Scientist: The target is a bacterial ABC transporter domain-containing protein.

Target sequence: MDQPNPSVSGVARVVQPNRQRLQVEGLWRRFGGNGAPWILQEIDLQLRERELVGLLGPSGCGKTSLLRLIIGFDRPSRGRVLLDGQEVSSPTLLRPPERRNIGMVFQDDALFPHLSVWDNACFGMRPGQDRSRASWLLELVGLAGLEKRYPHQLSGGQRQRLALARALAPAPSLVLLL

Starting minibinder: MSESSRLLLEAGAALAERYREFRRRGDEEARELLLSLLGAILVAIGVEPDEIRPDDDEERIGEIVDRRLDEAARRA

Co-folded model of the target and the binder:
């Protein structure tokens, strides 16, 4: 089953190596109503293609809140988030997380215990997406041959590698390690 | 060292082995992705990524990755 590929060309692959993937512009967030303290105040962040950024700061400084706004679990109070140049979050707009093409890796792996290695790896892939990518990712992370096993049959390190493969399988524009 | 950091280090060590395998195969896409993942793991456990230049030879890149993972294990 083929996906439409309207932008494929050899020249297009070469032309844009350093485009922006994520823009966070003037982002503010508070929980509760008027008078609640601001958790995030005027946050600006940019992430380019192939760029790696760590979020650093003391516990409670709002890192998780920022990640939730980028993922689309929460709506910002002010400002906006753009992915690949398209606004996905603002006070009046919220693209749901499943439409943001963001991969996520959680500290506790968060695998579906009732799904096999294969079904976990493919979980976020669209109908019709080429499943050979999941096979390639499983081989890449050293899980080839384990496709029919379940998470409880894997070591902790194997579960983390499966979580990475799952996050990458949909070919996301951005990956967050939480 | 937290349990989360230990599991990430274990995943990183396994991915370093995969990196060497795909480097031997000459699979540039896999190699680049694995280096990115190893860098992300180092950041997640509090170690800033090293500057791995595109033209560094494969042995040097492997040594840098291994050293950083060892440093991360000692810091945790």
């Amino acid at each position: 089953m083929d996906q439409p590929n309207p932008s494929v060309s050899g020249v297009a692959r070469v032309v844009q190596p350093n485009r922006q993937r994520l823009q966070v512009e003037g982002l503010w967030r508070r929980f509760g109503g008027n008078g609640a303290p601001w958790i995030l105040q005027e946050i600006d962040l940019q992430l380019r293609e192939r760029e790696l950024v760590g979020l650093l700061g003391p516990s409670g400084c709002g890192k998780t809140s920022l990640l939730r706004l980028i993922i689309g679990f929460d709506r910002p109070s002010r400002g906006r988030v753009l992915l690949d140049g398209q606004e996905v979050s603002s006070p009046t707009l919220l693209r749901p997380p499943e439409r943001r093409n963001i991969g996520m890796v959680f500290q506790d792996d968060a695998l579906f215990p009732h799904l096999s290695v294969w079904d976990n790896a493919c979980f976020g892939m669209r109908p019709g997406q080429d499943r050979s990518r999941a096979s390639w990712l499983l081989e890449l992370v050293g899980l080839a041959g384990l496709e029919k096993r379940y998470p409880h049959q894997l070591s902790g390190g194997q579960r983390q590698r499966l979580a990475l493969a799952r996050a990458l399988a949909p070919a996301p524009s951005l990956v967050l390690l939480l | 060292m937290s349990e989360s950091s230990r599991l990430l280090l274990e995943a990183g060590a396994a991915l370093a082995e995969r990196y060497r395998e795909f480097r031997r195969r000459g699979d540039e896409e896999a190699r680049e992705l694995l280096l990115s993942l190893l860098g992300a793991i180092l950041v997640a456990i509090g170690v800033e990524p090293d500057e791995i230049r595109p033209d560094d030879d494969e042995e040097r890149i492997g040594e840098i990755v291994d050293r950083r993972l060892d440093e991360a294990a000692r810091r945790a």

All structures and binding outcomes here come from computation, not from experiments.

The first design combines Ala11→Phe in the binder's first helix with Glu29→Asp in its second. How does it fare?

Colleague: It ranks far lower than the start, which remains the parent. Ala11 originally sits against target Arg161, and Glu29 against target Trp136, but the new design has no reliable placement. A phenyl ring may be too bulky at position 11, though neither change can be blamed individually.

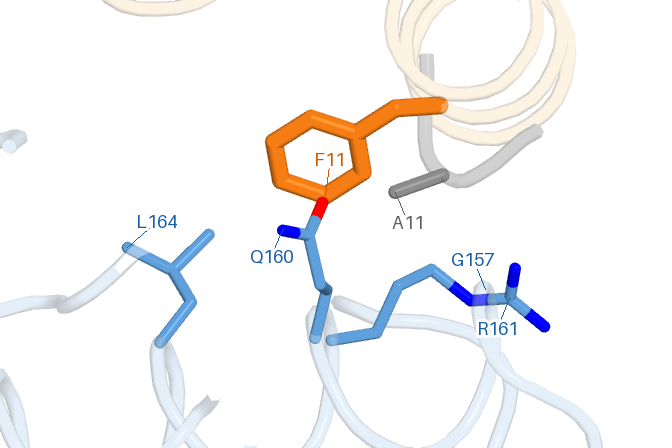
Ala11→Phe, with the old side chain gray, the new one orange, and target Gly157, Gln160, Arg161 and Leu164 blue. The close-ups each come from a single predicted structure, whose polar contacts are dashed; the text goes by what most predictions agree on, which may be fewer bonds.

Scientist: What about Ser36→Arg, in the second helix?

Colleague: That is predicted to be neutral, so the parent stays. Serine has no stable contact, while arginine reaches target Arg50, bringing like charges together. Binder Val43 also loses target Leu52. These costs may cancel the added packing.

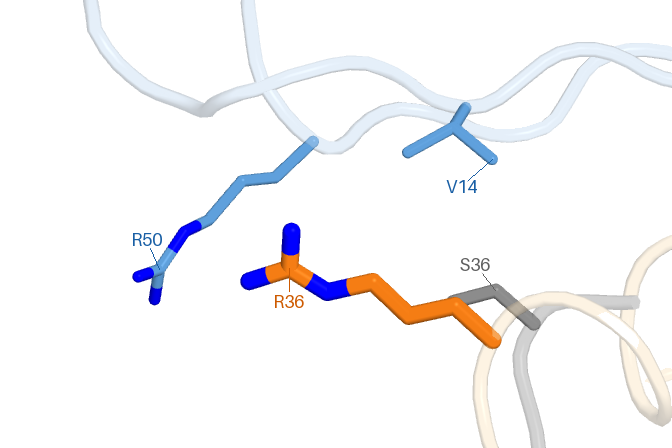
Ser36→Arg, shown with target Val14 and Arg50.

Scientist: And Leu15→Ala, in the first helix?

Colleague: Predicted affinity is far lower, and we keep leucine. It nestles against target Val141 and Arg161, whereas the alanine design finds no convincing binding position. A methyl group probably leaves too much of that hydrophobic contact unfilled.

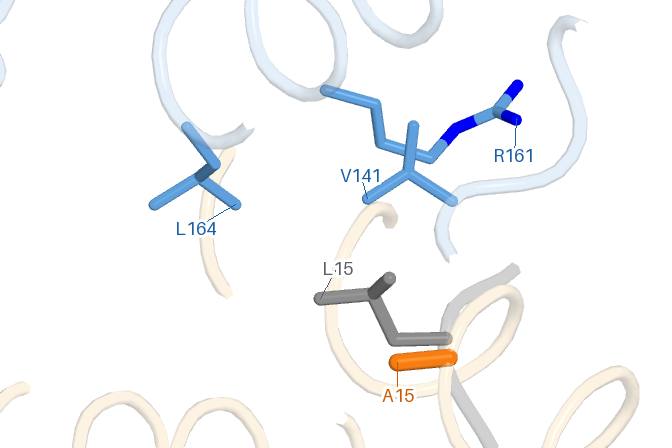
Leu15→Ala overlaid on the parent's pose, with target Val141, Arg161 and Leu164.

Scientist: How does Glu29→Val do on its own?

Colleague: It ranks about level with the parent and is not kept. Valine lies against target Trp136 as glutamate does, suggesting that this contact needs no charge. Further along the helix, binder Ala40 and Val43 lose their contacts with target Leu177 and Leu52.

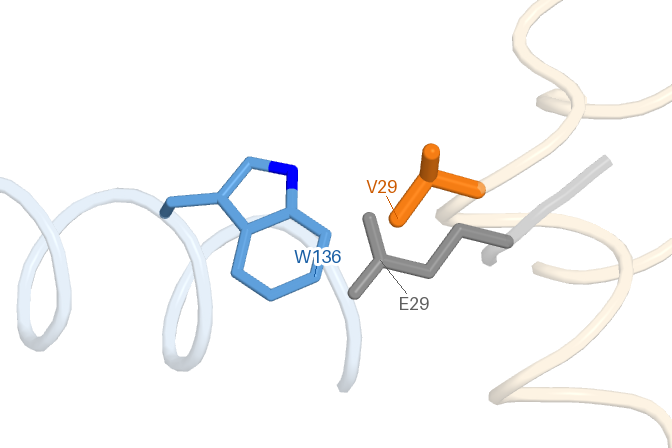
Glu29→Val beside target Trp136.

Scientist: What happens with Leu34→Lys, also in the second helix?

Colleague: The design ranks far worse, so leucine stays. It meets target Leu140 in the parent, but with lysine the complex cannot be modelled with confidence. The likely reason is the cost of taking a charged group out of water and pressing it against a nonpolar side chain.

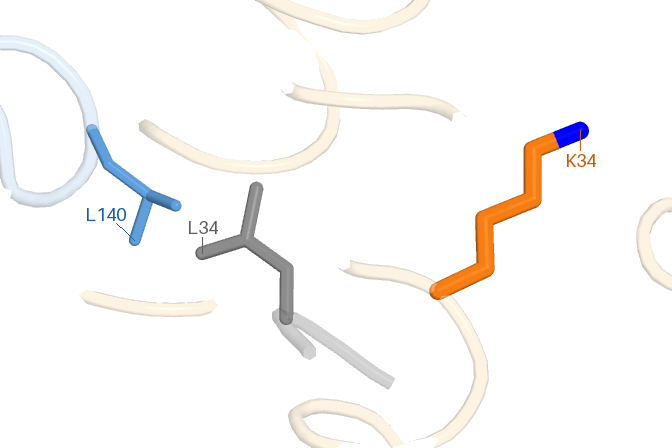
Leu34→Lys superimposed on the parent's pose, near target Leu140.

Scientist: Back in the first helix, what does Phe22→Leu do?

Colleague: It is predicted to be strongly deleterious and is dropped. Phenylalanine rests on target Glu139 and Leu140, while the leucine design has no dependable placement. Both side chains are hydrophobic, so the ring's reach or flat face seems to matter.

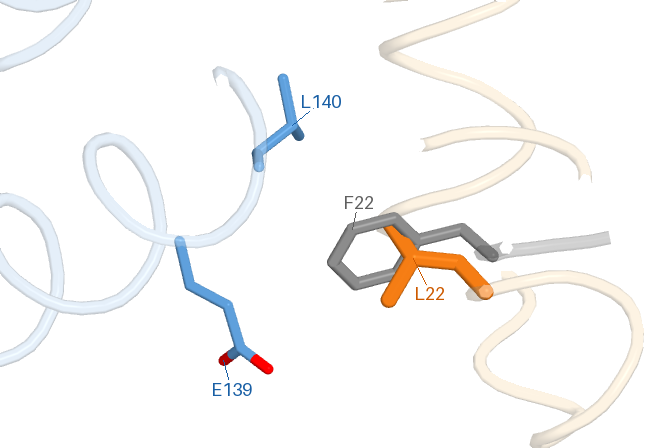
Phe22→Leu laid onto the parent's pose, with target Glu139 and Leu140.

Scientist: And Arg18→Tyr, one helical turn earlier?

Colleague: That ranks far lower, leaving the parent in place. Arginine hydrogen-bonds to the backbone of target Glu139 and lies along target Leu140, Val141 and Gly142. With tyrosine, no trustworthy arrangement emerges. A rigid, uncharged ring may be a poor substitute for a flexible, positive side chain at the end of this target helix.

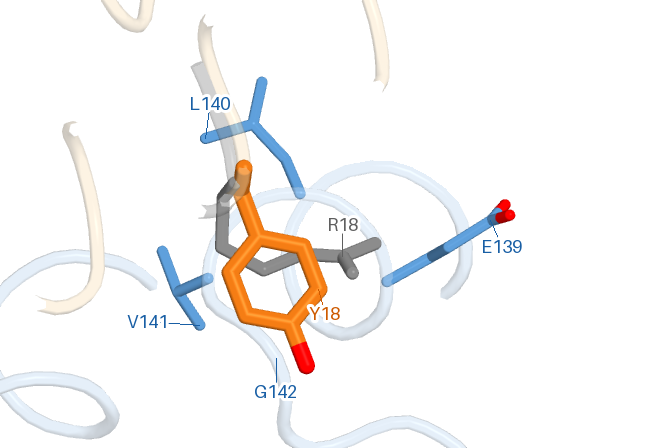
Arg18→Tyr overlaid on the parent's pose, with target Glu139, Leu140, Val141 and Gly142.

Scientist: What comes of Glu32→Asp, in the second helix?

Colleague: It ranks higher and becomes the parent. Both acids form a salt bridge with target Arg50, so the contacts alone do not explain the gain. Aspartate is one methylene shorter and might give up less freedom in making that pairing.

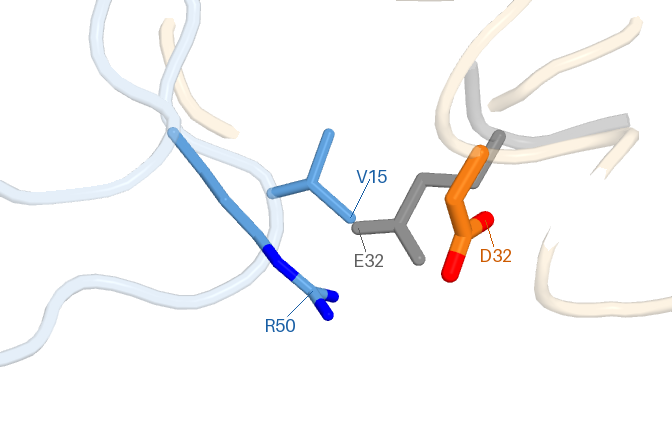
Glu32→Asp, shown with target Val15 and Arg50.

Scientist: With Asp32 in place, how does Pro49→Val fare in the loop after the second helix?

Colleague: Predicted affinity is about the same, and proline stays. It touches target Gly10 and Val11, whereas valine has no lasting partner. Binder Ser4 also loses target Gln107. These contacts appear to contribute little.

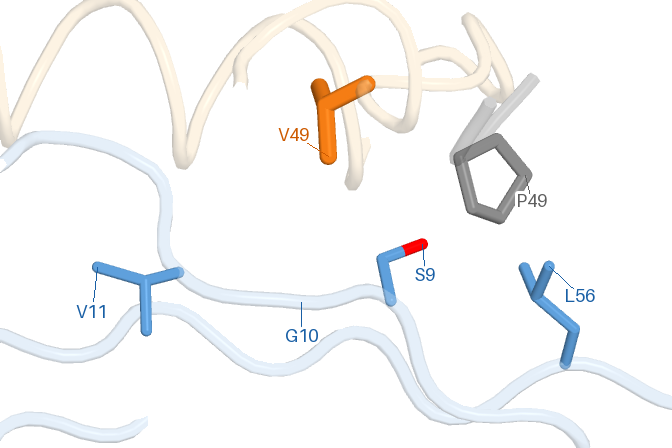
Pro49→Val with target Ser9, Gly10, Val11 and Leu56.

Scientist: And Asp50→Ile, next door?

Colleague: It is predicted to be neutral and is not adopted. Aspartate has no consistent contact, and isoleucine only grazes target Val11. The position is probably too peripheral for a hydrophobic side chain to bury much surface.

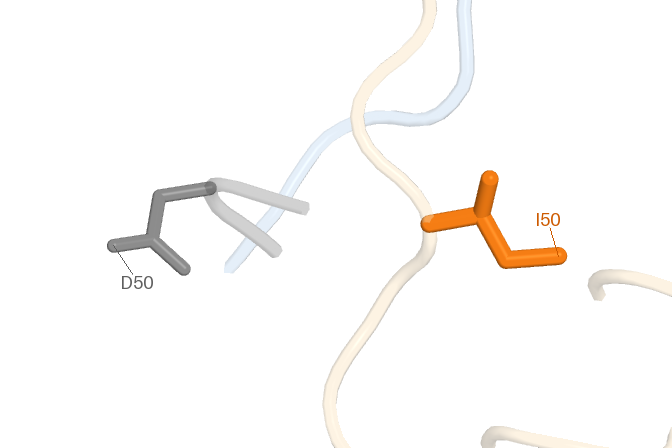
Asp50→Ile with the parent laid onto the new pose and no target residue close enough to draw.

Scientist: What does Arg18→Ala give?

Colleague: A design that ranks far worse, so arginine remains. Its hydrogen bond to the target's Glu139 backbone and its packing along the next residues give way to an uncertain complex. Since small alanine and bulky tyrosine both fare badly, crowding alone seems unlikely to explain this position.

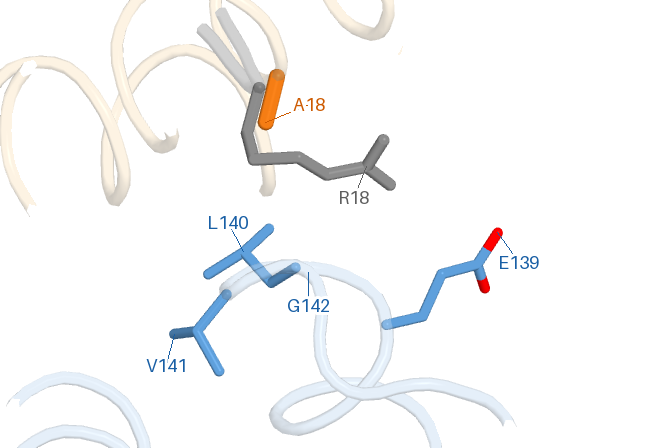
Arg18→Ala beside target Glu139, Leu140, Val141 and Gly142.

Scientist: How about Leu7→His, early in the first helix?

Colleague: This is predicted to be beneficial, and His7 joins Asp32 in the parent. Histidine sits on target Gly156, as leucine does. Meanwhile, binder Ala11 gains contact with target Gly157, and binder Arg18 stops packing against target Leu140. Glycine leaves the backbone exposed, so a flat, polar ring may suit it and let the binder helix settle differently.

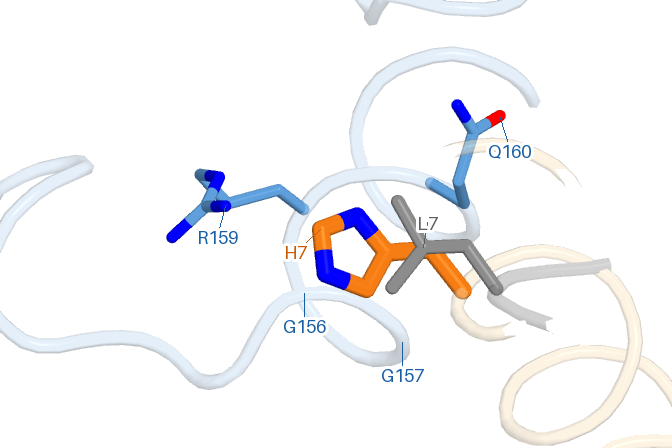
Leu7→His with target Gly156, Gly157, Arg159 and Gln160.

Scientist: What is the effect of Val43→Ala, late in the second helix?

Colleague: The ranking is essentially unchanged, and valine stays. Valine meets target Leu52, while the shorter alanine has no regular partner, so this contact appears dispensable.

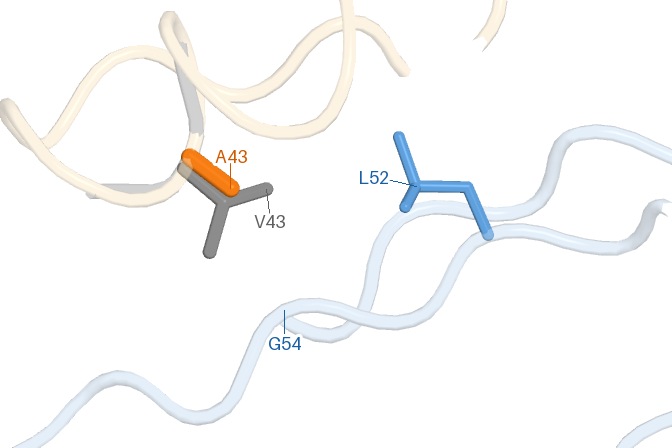
Val43→Ala, shown with target Leu52 and Gly54.

Scientist: Where does Arg18→Lys rank?

Colleague: About level with the parent, which keeps arginine. Here arginine hydrogen-bonds to the backbone of target Glu139 and Leu140 and touches target Gly142. Lysine lacks those bonds but lies against Leu140 and Gly142. Set beside tyrosine and alanine, this suggests that a long, positive side chain matters more than the particular bonds. Such a charge generally suits the exposed carbonyls at a helix's C-terminal end.

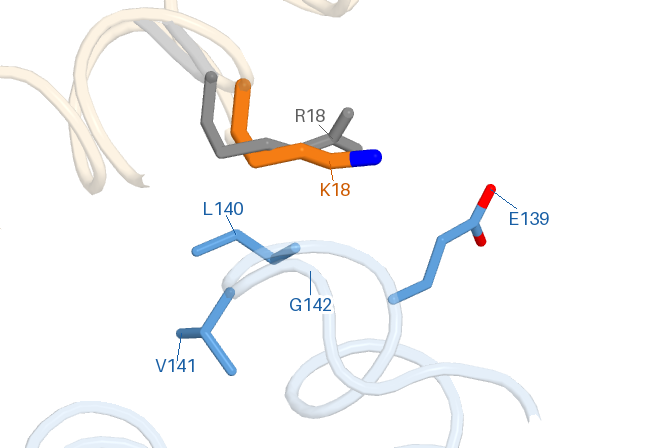
Arg18→Lys near target Glu139, Leu140, Val141 and Gly142.

Scientist: What about pairing Glu48→Asp, in the loop, with Gly62→Pro, in the third helix?

Colleague: Predicted affinity is higher, and both changes enter the parent. Glu48 only brushes target Leu56, Asp48 has no stable contact, and position 62 has none before or after. Binder Glu10 even loses a hydrogen bond to the backbone of target Gly157. The contacts do not account for the gain, and neither change can take the credit alone.

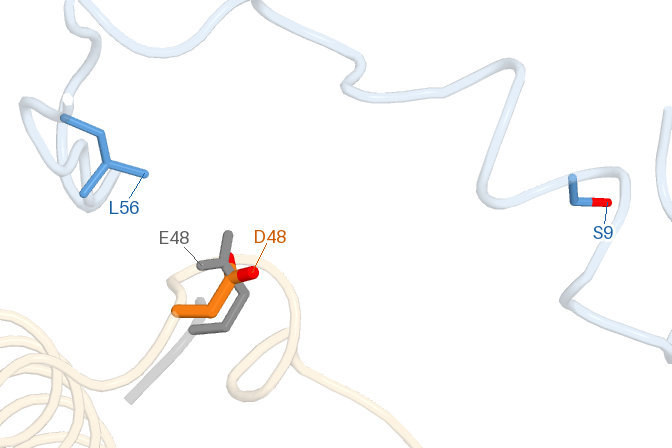
Glu48→Asp with target Ser9 and Leu56.

Scientist: How does Ser36→Arg do on this parent?

Colleague: Again it is predicted to be neutral and is left out. Where serine has no lasting contact, arginine lies against target Arg50, with repulsion perhaps offsetting the packing.

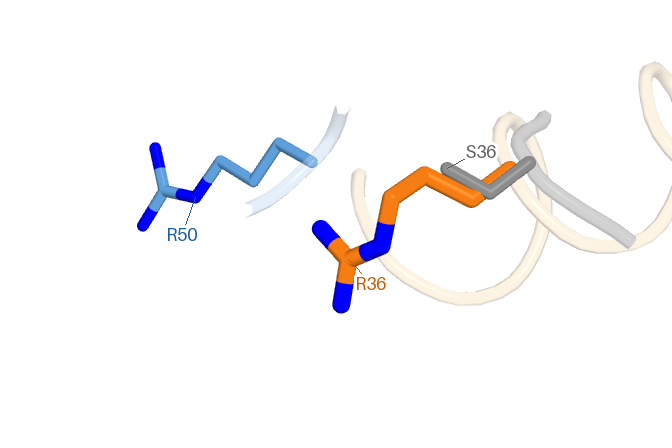
Ser36→Arg beside target Arg50.

Scientist: And Glu29→Leu together with Leu37→Gln, both in the second helix?

Colleague: The pair ranks far lower and is discarded. In the parent, Glu29 touches target Trp136 and Leu37 touches target Leu168, but this design cannot be placed reliably. Since position 29 tolerates valine, polar glutamine at a hydrophobic contact is the likelier cause, though the changes are not tested separately.

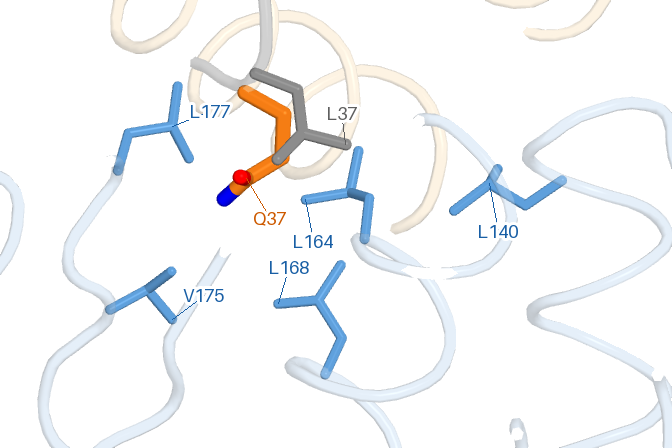
Leu37→Gln with target Leu140, Leu164, Leu168, Val175 and Leu177.

Scientist: What does Leu37→Phe do?

Colleague: It ranks worse, so leucine remains. Phenylalanine keeps the contact with target Leu168 and adds one with target Leu164. The extra contact does not help, perhaps because the larger, rigid ring fits this patch less well.

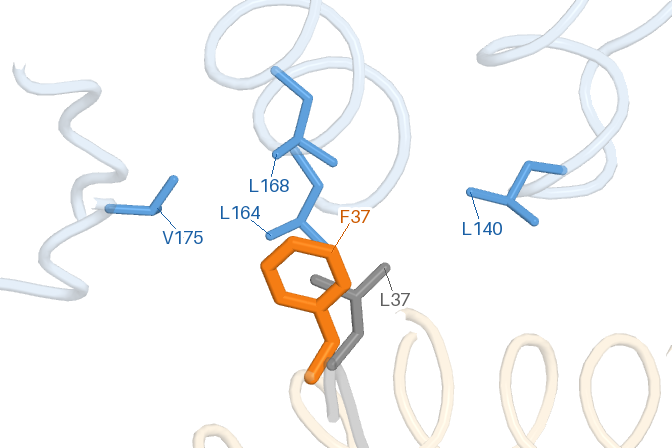
Leu37→Phe with target Leu140, Leu164, Leu168 and Val175.

Scientist: Which design is best overall?

Colleague: The one carrying Leu7→His, Glu32→Asp, Glu48→Asp and Gly62→Pro. It ranks far higher than the start, and its interface is predicted with confidence.

Final sequence: MSESSRHLLEAGAALAERYREFRRRGDEEARDLLLSLLGAILVAIGVDPDEIRPDDDEERIPEIVDRRLDEAARRA

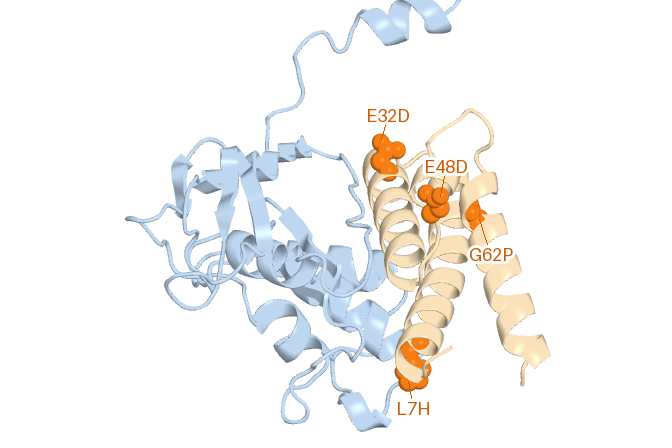
The whole final complex, with the target pale blue, the binder pale orange, and side chains that differ from the start as orange spheres.

Scientist: So what does this target want from a binder?

Colleague: The predictions favor two helices covering a largely hydrophobic patch. Binder Leu15 meets target Val141 and Arg161, binder Phe22 and Leu34 meet target Leu140, and binder Leu33 and Leu37 meet target Leu168. They also favor a long, positive side chain at position 18, by the end of the target helix, and histidine over leucine at 7, against target Gly156. Aspartate outranks glutamate at 32, although its salt bridge is not among the final design's contacts.

Binder positions 36, 43, 49 and 50 look more forgiving. The predictions argue against shrinking Leu15, removing the ring at 22, putting tyrosine or alanine at 18, placing lysine at 34 or enlarging Leu37. Bulk at 11 and polarity at 37 are also suspect, but that evidence comes only from paired changes.